Scientist: Which surface does this antibody Fv cover? The target is a bacterial GIY-YIG domain-containing protein.

Target sequence: MPAWFYVLRLRSRKLYLGSTRSKLQRYADHFSGRGCKTTRADPPIAVVYEEEFQTYKEAFRRERQVKRWTRAKKETLICGAFGELKRLARRRKKC

Starting Fv: VH: QVQLQQSGAELMKPGASVKISCKATGYTYPNDFVAWVKQRPGHGLEWIGEIYPSKGITNYNEKFKGKATFTADTSSNTAYMQLSSLTSEDSAVYYCARTNGYSTVLFYWGQGTTLTVSS VL: DIQMTQTTSSLSASLGDRVTISCRASQDIEGILNWYQQKPDGTVKLLIYYTNVLQSGVPSRFSGSGSGTDYSLTISNLEQEDIATYFCQQDDDLPTTFGGGTKLEIK

A model of the two together, with the target as the first chain:
């Protein structure tokens, strides 16, 4: 069963990091105000990063790893992944 | 490449309202936002706030709440800032700036709009 | 609010010089520090983001460094086109704030 590490952009511009086995339901919870205390108090505006794993344990390990990074490094990961996703669209500006 | 074109200079009387536009051409992203920045002569840059056009979400600098109002027309890729109850303190150059997708970095800047408020 | 201080408001230098512009934050901003150039005609462009990432199309003579509360922009081999005012910006916490600017002039 796949699992995901994900990052949300919050209304304050801060980042929220999470992991889940149920990506669609978890996002629906966050965006509807039914997620957790953090995303209820500071609502998400977008999913800005996803990484798929074979197991939840792997996704959670990734979450813990990235949580220890500086904010600048987390933002660089998001900016680099955005550029990778946009390579398929040709002529898009890369971060 | 995104380019931002702002509406032209404005000369206004105290008490009036003005609406400044910021039109984007080229590629834009569904999760980008438009920031508005004020610069008075001899002063630095001051963030007024931002709008996320695709979602209609706004953030205002507390200093400008009640002064500035943001709207956007996604069909024309144009963002707007309205300034109300103008005073001489509102005389400044106003910039719009946009991000590059999921980043919050202001990659693209408009040319600036000069507002003069005089009695 | 996080205050951003550029203590040098004006700087004169010669062509070919190396100049360094300093920026200090009132608290740790975790490297979320950007630099902008404003030309005399009012045109603003991004130079560097996240402390040291050079924006596409910006000459390699521009570089950024710093951490915590202390950051700097360095211009090596100063050229005539570098006459401008340089602003730092923290984007770690809202409201995002700018330094007062450093105006660079050629002697």
């Amino acid at each position: 069963m796949p699992a995901w590490f994900y990052v949300l952009r919050l209304r304050s511009r801060k980042l929220y990091l999470g992991s889940t086995r149920s990506k669609l339901q978890r996002y629906a919870d966050h965006f509807s105000g039914r997620g957790c205390k953090t995303t209820r108090a500071d609502p998400p505006i977008a999913v800005v990063y996803e990484e798929e794993f074979q197991t939840y344990k792997e996704a959670f390990r990734r979450e813990r790893q990235v949580k220890r990074w500086t904010r600048a490094k987390k933002e660089t990961l998001i900016c680099g992944a955005f550029g990778e996703l946009k390579r398929l669209a040709r002529r898009r500006k890369k971060c | 490449q995104v380019q931002l074109q702002q509406s032209g200079a404005e000369l206004m009387k105290p008490g009036a309202s003005v609406k400044i536009s910021c039109k984007a051409t080229g590629y834009t992203y569904p999760n980008d936002f438009v920031a508005w920045v004020k610069q008075r002569p001899g002063h630095g840059l001051e963030w007024i706030g931002e709008i996320y056009p695709s979602k209609g979400i706004t953030n205002y600098n507390e200093k400008f709440k009640g002064k500035a109002t943001f709207t956007a027309d996604t069909s024309s890729n144009t963002a707007y800032m309205q300034l109300s109850s103008l005073t001489s303190e509102d005389s400044a150059v106003y910039y719009c700036a946009r991000t590059n997708g999921y980043s919050t970095v202001l990659f693209y800047w408009g040319q600036g709009t000069t507002l003069t408020v005089s009695s | 609010d996080i205050q951003m201080t550029q203590t040098t408001s004006s700087l004169s230098a010669s062509l070919g010089d190396r100049v360094t512009i300093s920026c200090r934050a009132s608290q740790d901003i975790e490297g979320i520090l950007n630099w902008y150039q404003q030309k005399p005609d009012g045109t603003v462009k991004l130079l560097i983001y996240y402390t040291n990432v050079l924006q596409s199309g910006v000459p390699s003579r521009f570089s950024g460094s710093g951490s915590g509360t202390d950051y700097s922009l360095t211009i090596s081999n100063l050229e005539q086109e570098d006459i401008a005012t340089y602003f730092c910006q923290q984007d770690d916490d809202l409201p995002t704030t700018f330094g007062g600017g450093t105006k660079l002039e050629i002697k």

Colleague: It covers strands and a loop bearing the basic Arg9, Arg11, Arg13 and Lys14, hydrophobic spots at Ile45, Val48 and Phe82, and a helical stretch including Arg71, Ala72 and Glu75. Target residues have no prefix, while H: and L: mark the binder's heavy and light chains, each numbered sequentially. All structures and binding changes here are computed predictions, not laboratory measurements.

Scientist: For the first round, does H:Thr104Ile/L:Ile32Val gain or lose affinity compared with the start?

Colleague: It gains predicted affinity and becomes the incumbent, the design that further replacements build on. In CDR-H3, H:Ile104 keeps threonine's packing against Arg9 and Arg13, reaches Glu75 and adds a backbone hydrogen bond to Arg13. The smaller L:Val32 still rests against Arg71 and Ala72. Isoleucine may fill the space between long charged side chains better, though either replacement could be responsible.

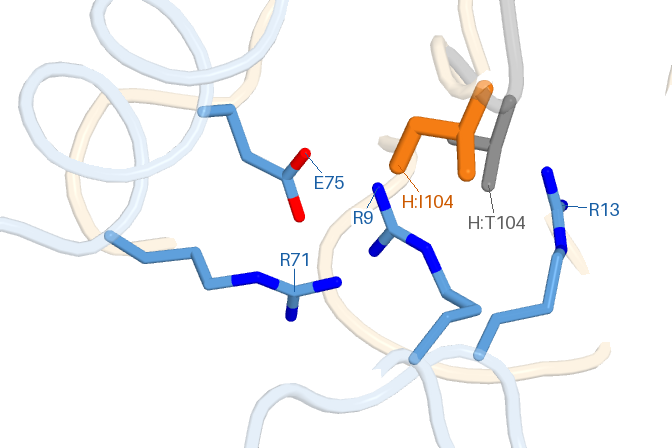
H:Thr104Ile, with the old side chain gray, the new one orange, and target Arg9, Arg13, Arg71 and Glu75 blue. Only one of the repeated predictions is pictured each time, with dashes for its possible hydrogen bonds; some don't hold up in repeat predictions, and the text doesn't count them.

Scientist: Is binding lost with L:Tyr50Asp/L:Asp91Glu?

Colleague: Yes, predicted binding declines, so the incumbent stays. In CDR-L2, the packing of L:Tyr50 against Glu75 and Thr76 gives way to a hydrogen bond with Thr76. L:Glu91 preserves the salt bridge to Arg13, although H:Glu50 stops packing there. Losing the ring's broad contact with the helix is a plausible cost.

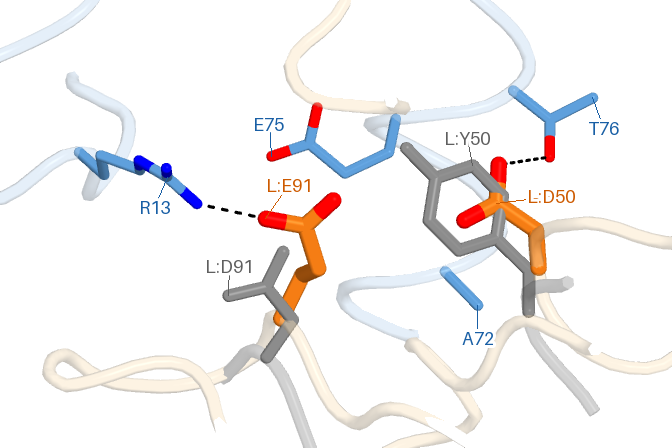
L:Tyr50Asp/L:Asp91Glu with target Arg13, Ala72, Glu75 and Thr76.

Scientist: True or false: L:Asp92Asn/L:Leu94Thr strengthens binding.

Colleague: False; modelled binding is essentially unchanged, and neither is kept. In CDR-L3, L:Asn92 trades the Arg71 salt bridge for a hydrogen bond and loses the backbone bond to Lys14. L:Thr94 exchanges packing against Arg13 for a hydrogen bond to the Ser12 backbone. The new polar contacts may offset the losses.

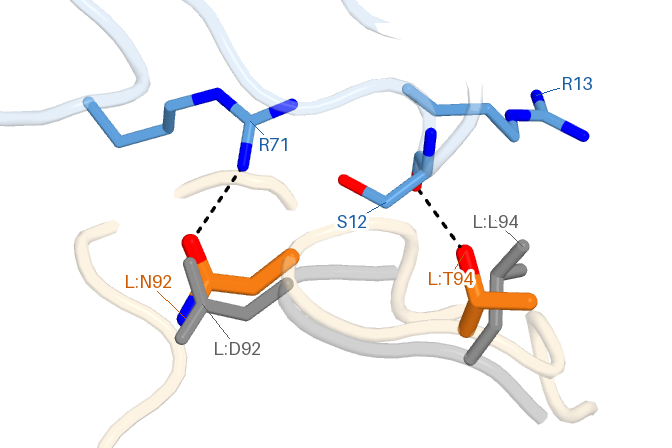
L:Asp92Asn/L:Leu94Thr with target Ser12, Arg13 and Arg71.

Scientist: Does H:Ile57Phe/H:Thr58Ile gain or lose affinity?

Colleague: Neither; predicted affinity is conserved, and the incumbent stands. In CDR-H2, H:Phe57 adds Pro43 to the existing Arg11 and Ile45 contacts, without evident benefit. H:Ile58 still bonds to Arg11 through its backbone, which needs no threonine hydroxyl.

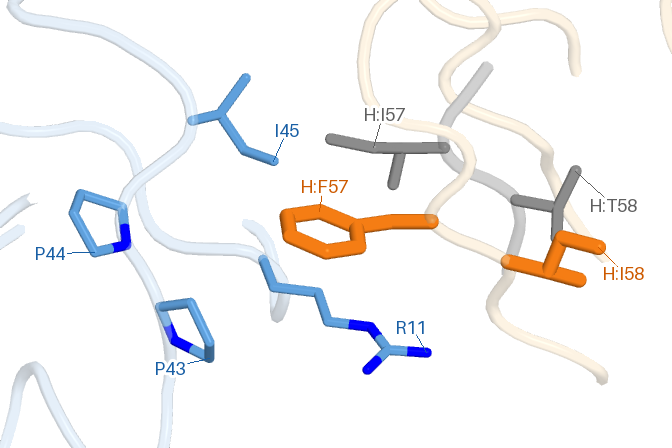
H:Ile57Phe/H:Thr58Ile with target Arg11, Pro43 and Ile45.

Scientist: Is binding lost with H:Phe33Tyr/H:Phe107Ala?

Colleague: No, it's preserved in the prediction, though the pair isn't adopted. Either ring at H:33 lies against Arg13 and Ile45. H:Phe107 only grazes Cys79, so alanine probably gives up little.

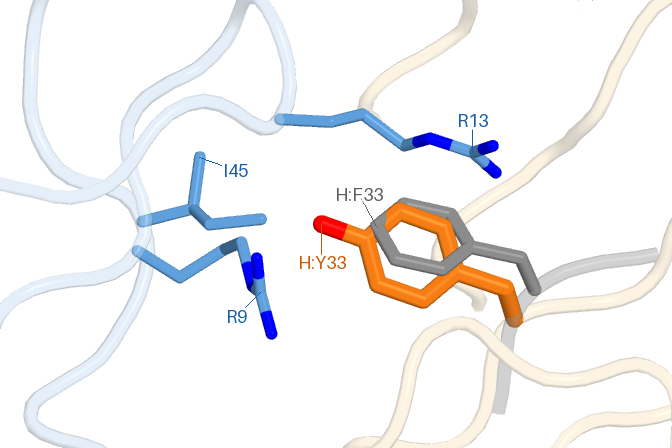
H:Phe33Tyr with target Arg9, Arg13 and Ile45.

Scientist: True or false: L:Val32Tyr/L:Tyr50Ile strengthens binding.

Colleague: False; predicted binding gets far weaker, and both are discarded. L:Tyr32 gains hydrogen bonds to Arg71 and contact with Glu75, but leaves Ala72. L:Ile50 touches Ala72 and Glu75, giving up Thr76. Across the interface, H:Tyr29 and H:Tyr102 lose Phe82. A bulky ring in valine's place may disturb the overall fit despite its new local contacts.

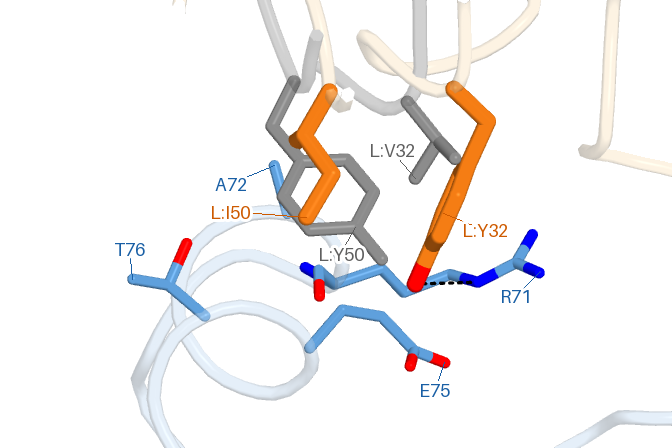
L:Val32Tyr/L:Tyr50Ile with target Arg71, Ala72, Glu75 and Thr76.

Scientist: Does H:Gly101Arg/H:Tyr102Trp raise or lower affinity?

Colleague: Neither; computed affinity holds, as does the incumbent. H:Arg101 leans on Phe82, which glycine hardly reaches. H:Trp102 keeps Val48 and the backbone bond to Arg9, exchanging Phe82 for Ala46. H:Tyr29 also loses Phe82, and L:Asp92 its bond to Lys14, so the added bulk seems mainly to redistribute contacts.

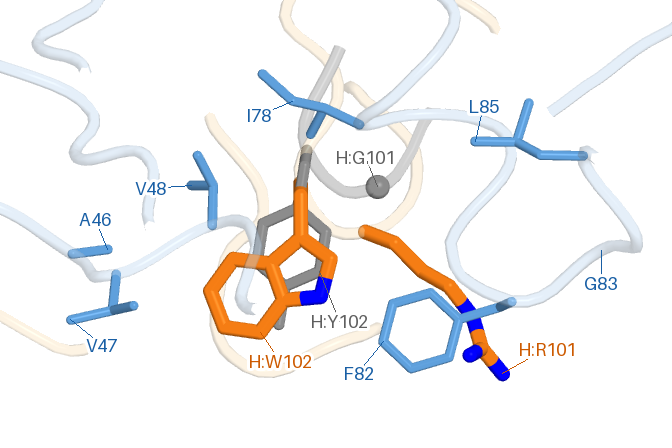
H:Gly101Arg/H:Tyr102Trp with target Ala46, Val48 and Phe82.

Scientist: Is binding lost with H:Tyr29Phe/L:Glu30Asp?

Colleague: No, it's expected to be preserved, and the incumbent remains. H:Phe29 loses tyrosine's contact with Phe82, suggesting that contact is dispensable. In CDR-L1, the shorter L:Asp30 retains the hydrogen bonds to the Arg71 and Ala72 backbones and also touches Thr70.

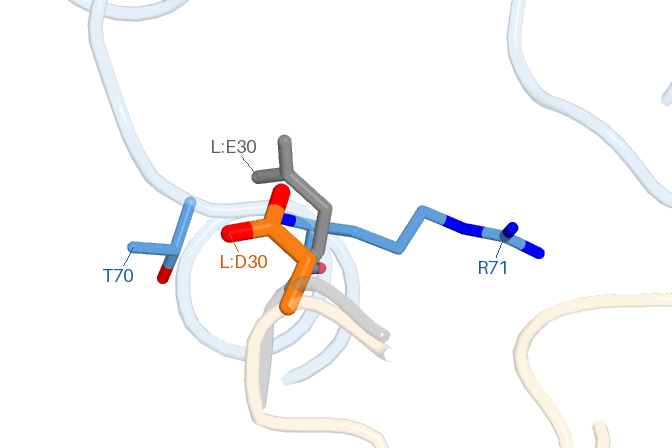
L:Glu30Asp with target Thr70 and Arg71.

Scientist: True or false: H:Thr58Val/H:Tyr102Phe strengthens binding.

Colleague: False; predicted binding is about the same, so neither carries forward. H:Val58 loses the backbone bond to Arg11 and only brushes it. H:Phe102 reproduces tyrosine's contacts with Arg9, Val48 and Phe82, so the hydroxyl appears unnecessary.

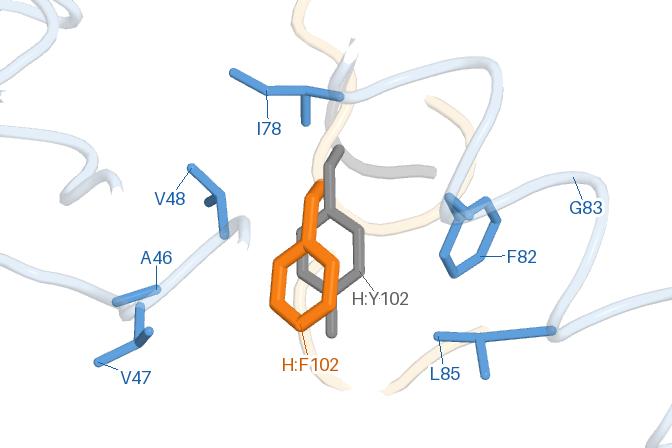
H:Tyr102Phe with target Ala46, Val48 and Phe82.

Scientist: Does L:Gly31Tyr/L:Leu94Thr gain or lose affinity?

Colleague: It loses predicted affinity and is dropped. L:Tyr31 reaches Thr70, whereas glycine merely skirts Ala72. L:Thr94 retains little of leucine's contact with Arg13, while H:Ile104 loses its Arg13 packing and H:Tyr102 loses Phe82. Since L:Leu94Thr is tolerated in round three, suspicion falls on the new tyrosine, though the different pairings leave that uncertain.

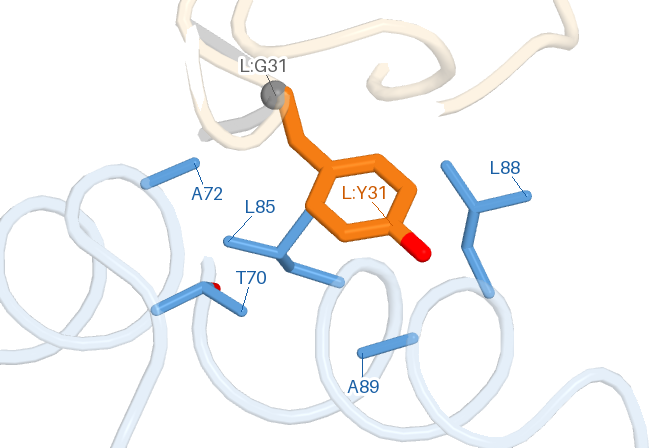
L:Gly31Tyr, with the old binder laid onto the new pose, beside target Thr70, Ala72 and Leu85.

Scientist: Is binding lost with H:Gly101Phe/L:Val32Tyr?

Colleague: Yes, modelled binding declines sharply, and the incumbent stays. H:Phe101 scarcely meets Val48. L:Tyr32 keeps valine's partners and adds hydrogen bonds to Glu75 and the Arg71 backbone, but H:Tyr102 loses its Arg9 bond and H:Ile104 loses Glu75. As in round six, tyrosine here accompanies heavy-chain losses, which suggests it is too large for this spot.

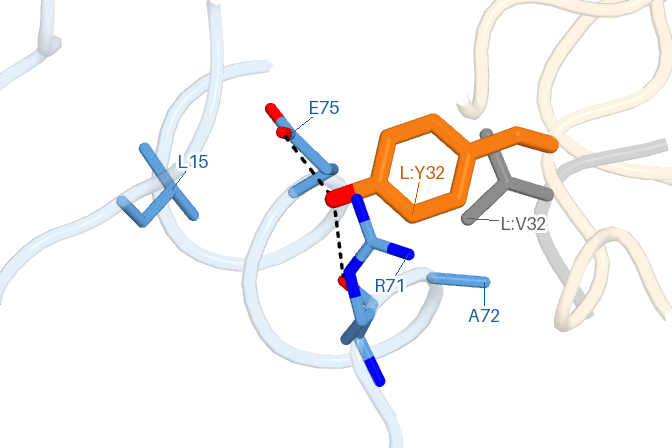
L:Val32Tyr with target Leu15, Arg71, Ala72 and Glu75.

Scientist: True or false: L:Tyr50Arg/L:Leu94Trp strengthens binding.

Colleague: False; computed binding gets weaker, and the pair is set aside. L:Arg50 touches Ala72 and Thr76 but loses Glu75, forming no salt bridge despite the opposite charge. L:Trp94 contacts Ser12 in place of Arg13. Both give up an existing contact, and either could be costly.

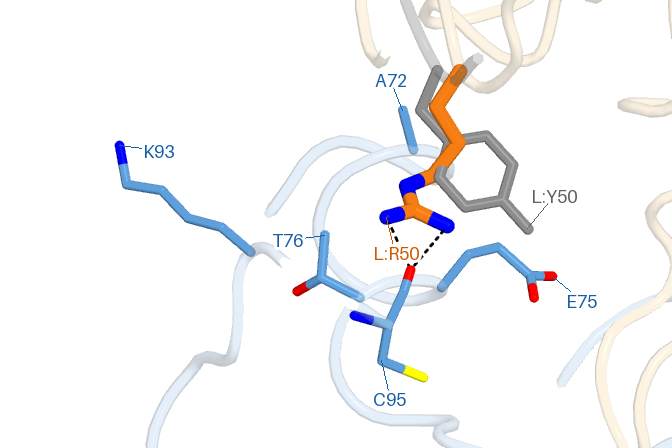
L:Tyr50Arg with target Ala72, Glu75 and Thr76.

Scientist: Does L:Tyr49Met/L:Tyr50Ile gain or lose affinity against the incumbent?

Colleague: It loses affinity in the prediction and isn't kept. The framework residue L:Met49 settles against Cys79, which tyrosine only grazes. L:Ile50 again trades Thr76 for Ala72. Although some contacts appear elsewhere, H:Ile104 loses Glu75 and L:Glu30 loses its bond to Arg71. A branched aliphatic group may be a poor substitute for the flat ring at L:50.

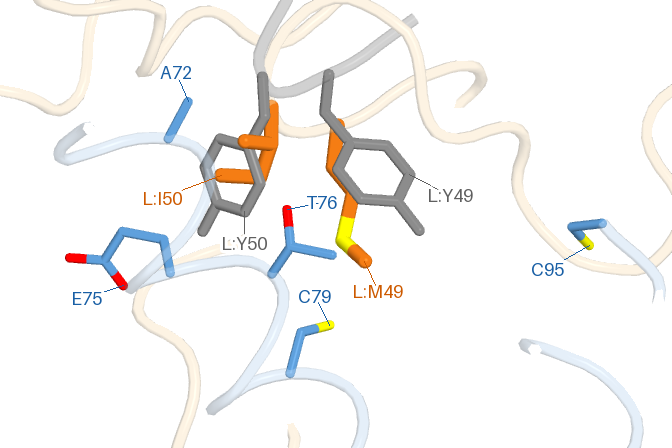
L:Tyr49Met/L:Tyr50Ile with target Ala72, Glu75, Thr76 and Cys79.

Scientist: Is binding lost with H:Asn100Gln/L:Val53Arg?

Colleague: No, a gain is predicted, and this becomes the incumbent. Longer by a methylene, H:Gln100 rests against Phe82, which asparagine hardly reaches. L:Arg53 extends to Thr76, whereas valine has no steady partner. H:Tyr102 lets go of Phe82 and H:Ile104 of Arg9. Extra reach plausibly outweighs those losses, but the credit can't be divided between the replacements.

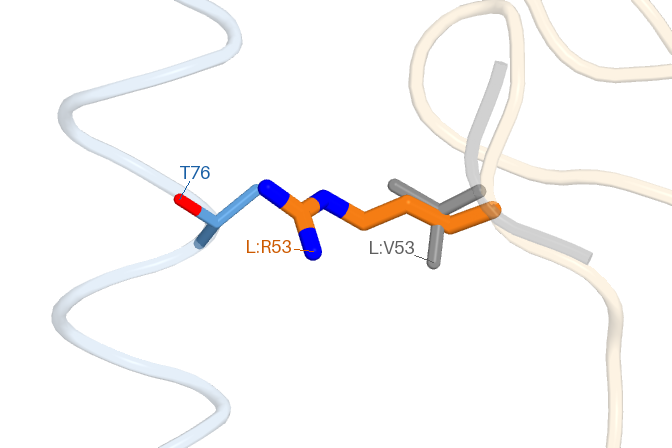
L:Val53Arg with target Thr76.

Scientist: True or false: H:Thr58Pro/L:Tyr50Lys strengthens binding.

Colleague: False; predicted binding gets much weaker, so the new incumbent stands. L:Lys50 only skims Ala72, Glu75 and Thr76, all of which tyrosine lies against, and the binder shifts. H:Pro58 keeps the backbone bond to Arg11, but H:Ile57 loses Ile45 and H:Asn59 loses a hydrogen bond to Arg11. Both the missing ring and proline's constraint on the loop could contribute.

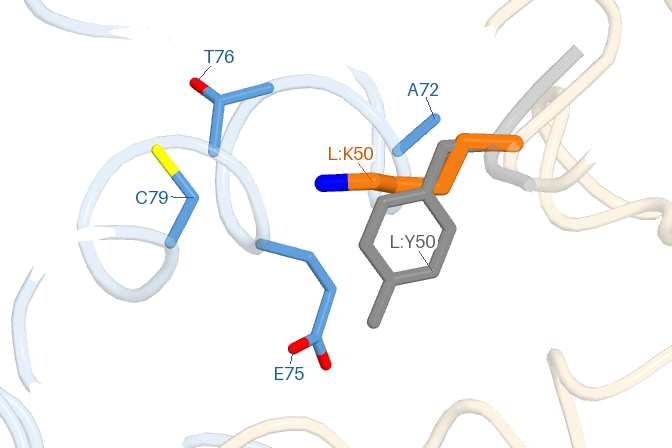
L:Tyr50Lys with target Ala72, Glu75, Thr76 and Cys79.

Scientist: Does H:Asn59Pro/L:Leu94Phe gain or lose affinity?

Colleague: It loses modelled affinity and is discarded. H:Asn59 hydrogen-bonds to both the backbone and side chain of Arg11. Proline does neither, and the neighbouring H:Thr58 bond disappears too. L:Phe94 keeps Arg13 and adds Ser12, so the lost bonding around Arg11 is the likelier cause.

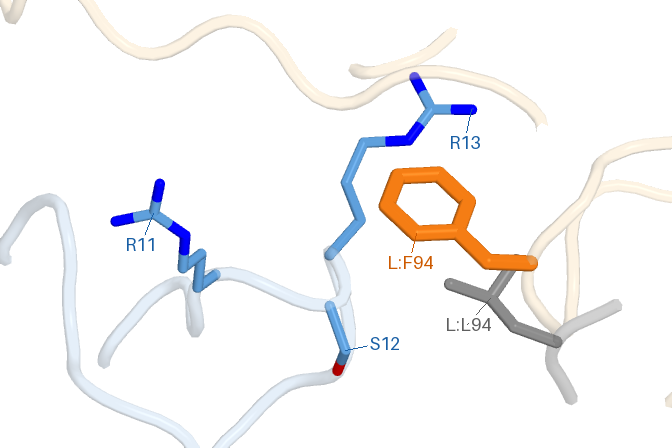
L:Leu94Phe with target Arg11, Ser12 and Arg13.

Scientist: Which design is best overall?

Colleague: The one carrying H:Asn100Gln/H:Thr104Ile/L:Ile32Val/L:Val53Arg. It is predicted to bind far better than the start, with a confidently modelled interface.

Final Fv: VH: QVQLQQSGAELMKPGASVKISCKATGYTYPNDFVAWVKQRPGHGLEWIGEIYPSKGITNYNEKFKGKATFTADTSSNTAYMQLSSLTSEDSAVYYCARTQGYSIVLFYWGQGTTLTVSS VL: DIQMTQTTSSLSASLGDRVTISCRASQDIEGVLNWYQQKPDGTVKLLIYYTNRLQSGVPSRFSGSGSGTDYSLTISNLEQEDIATYFCQQDDDLPTTFGGGTKLEIK

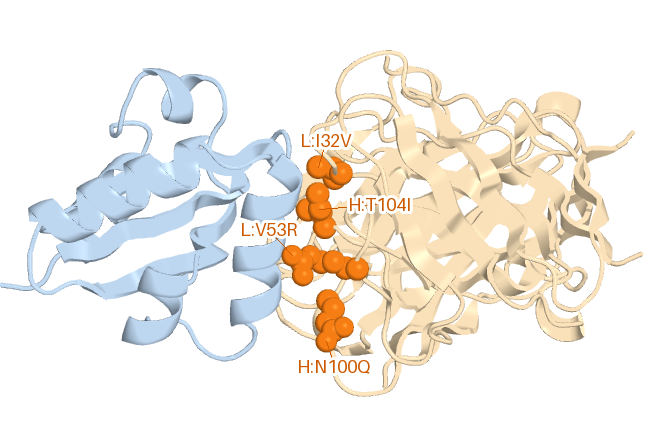
The final complex, with the target pale blue, the binder pale orange, and side chains that differ from the start as orange spheres.

Scientist: So what does this target want from a binder?

Colleague: The predictions favor acidic partners for its basic residues: H:Glu50 and L:Asp91 for Arg13, L:Asp93 for Lys14 and L:Asp92 for Arg71, although asparagine seems tolerable at L:92. They also favor a hydrogen-bonding side chain at H:59 for Arg11. Hydrophobic packing surrounds these, with H:Phe33, H:Tyr52 and H:Ile57 on Ile45, H:Ile104 and L:Leu94 on Arg13, and an aromatic ring at H:102 on Val48.

Along the helix, they favor a small aliphatic residue at L:32 and tyrosine at L:50, with side chains long enough to reach Thr76 from L:53 and Phe82 from H:100. They argue against tyrosine at L:31 or L:32, replacing L:Tyr50, and proline at H:58 or H:59. Large rings at L:94 are doubtful too. Because every replacement comes paired with another, these preferences remain inferences, best supported where they recur, at L:32 and L:50.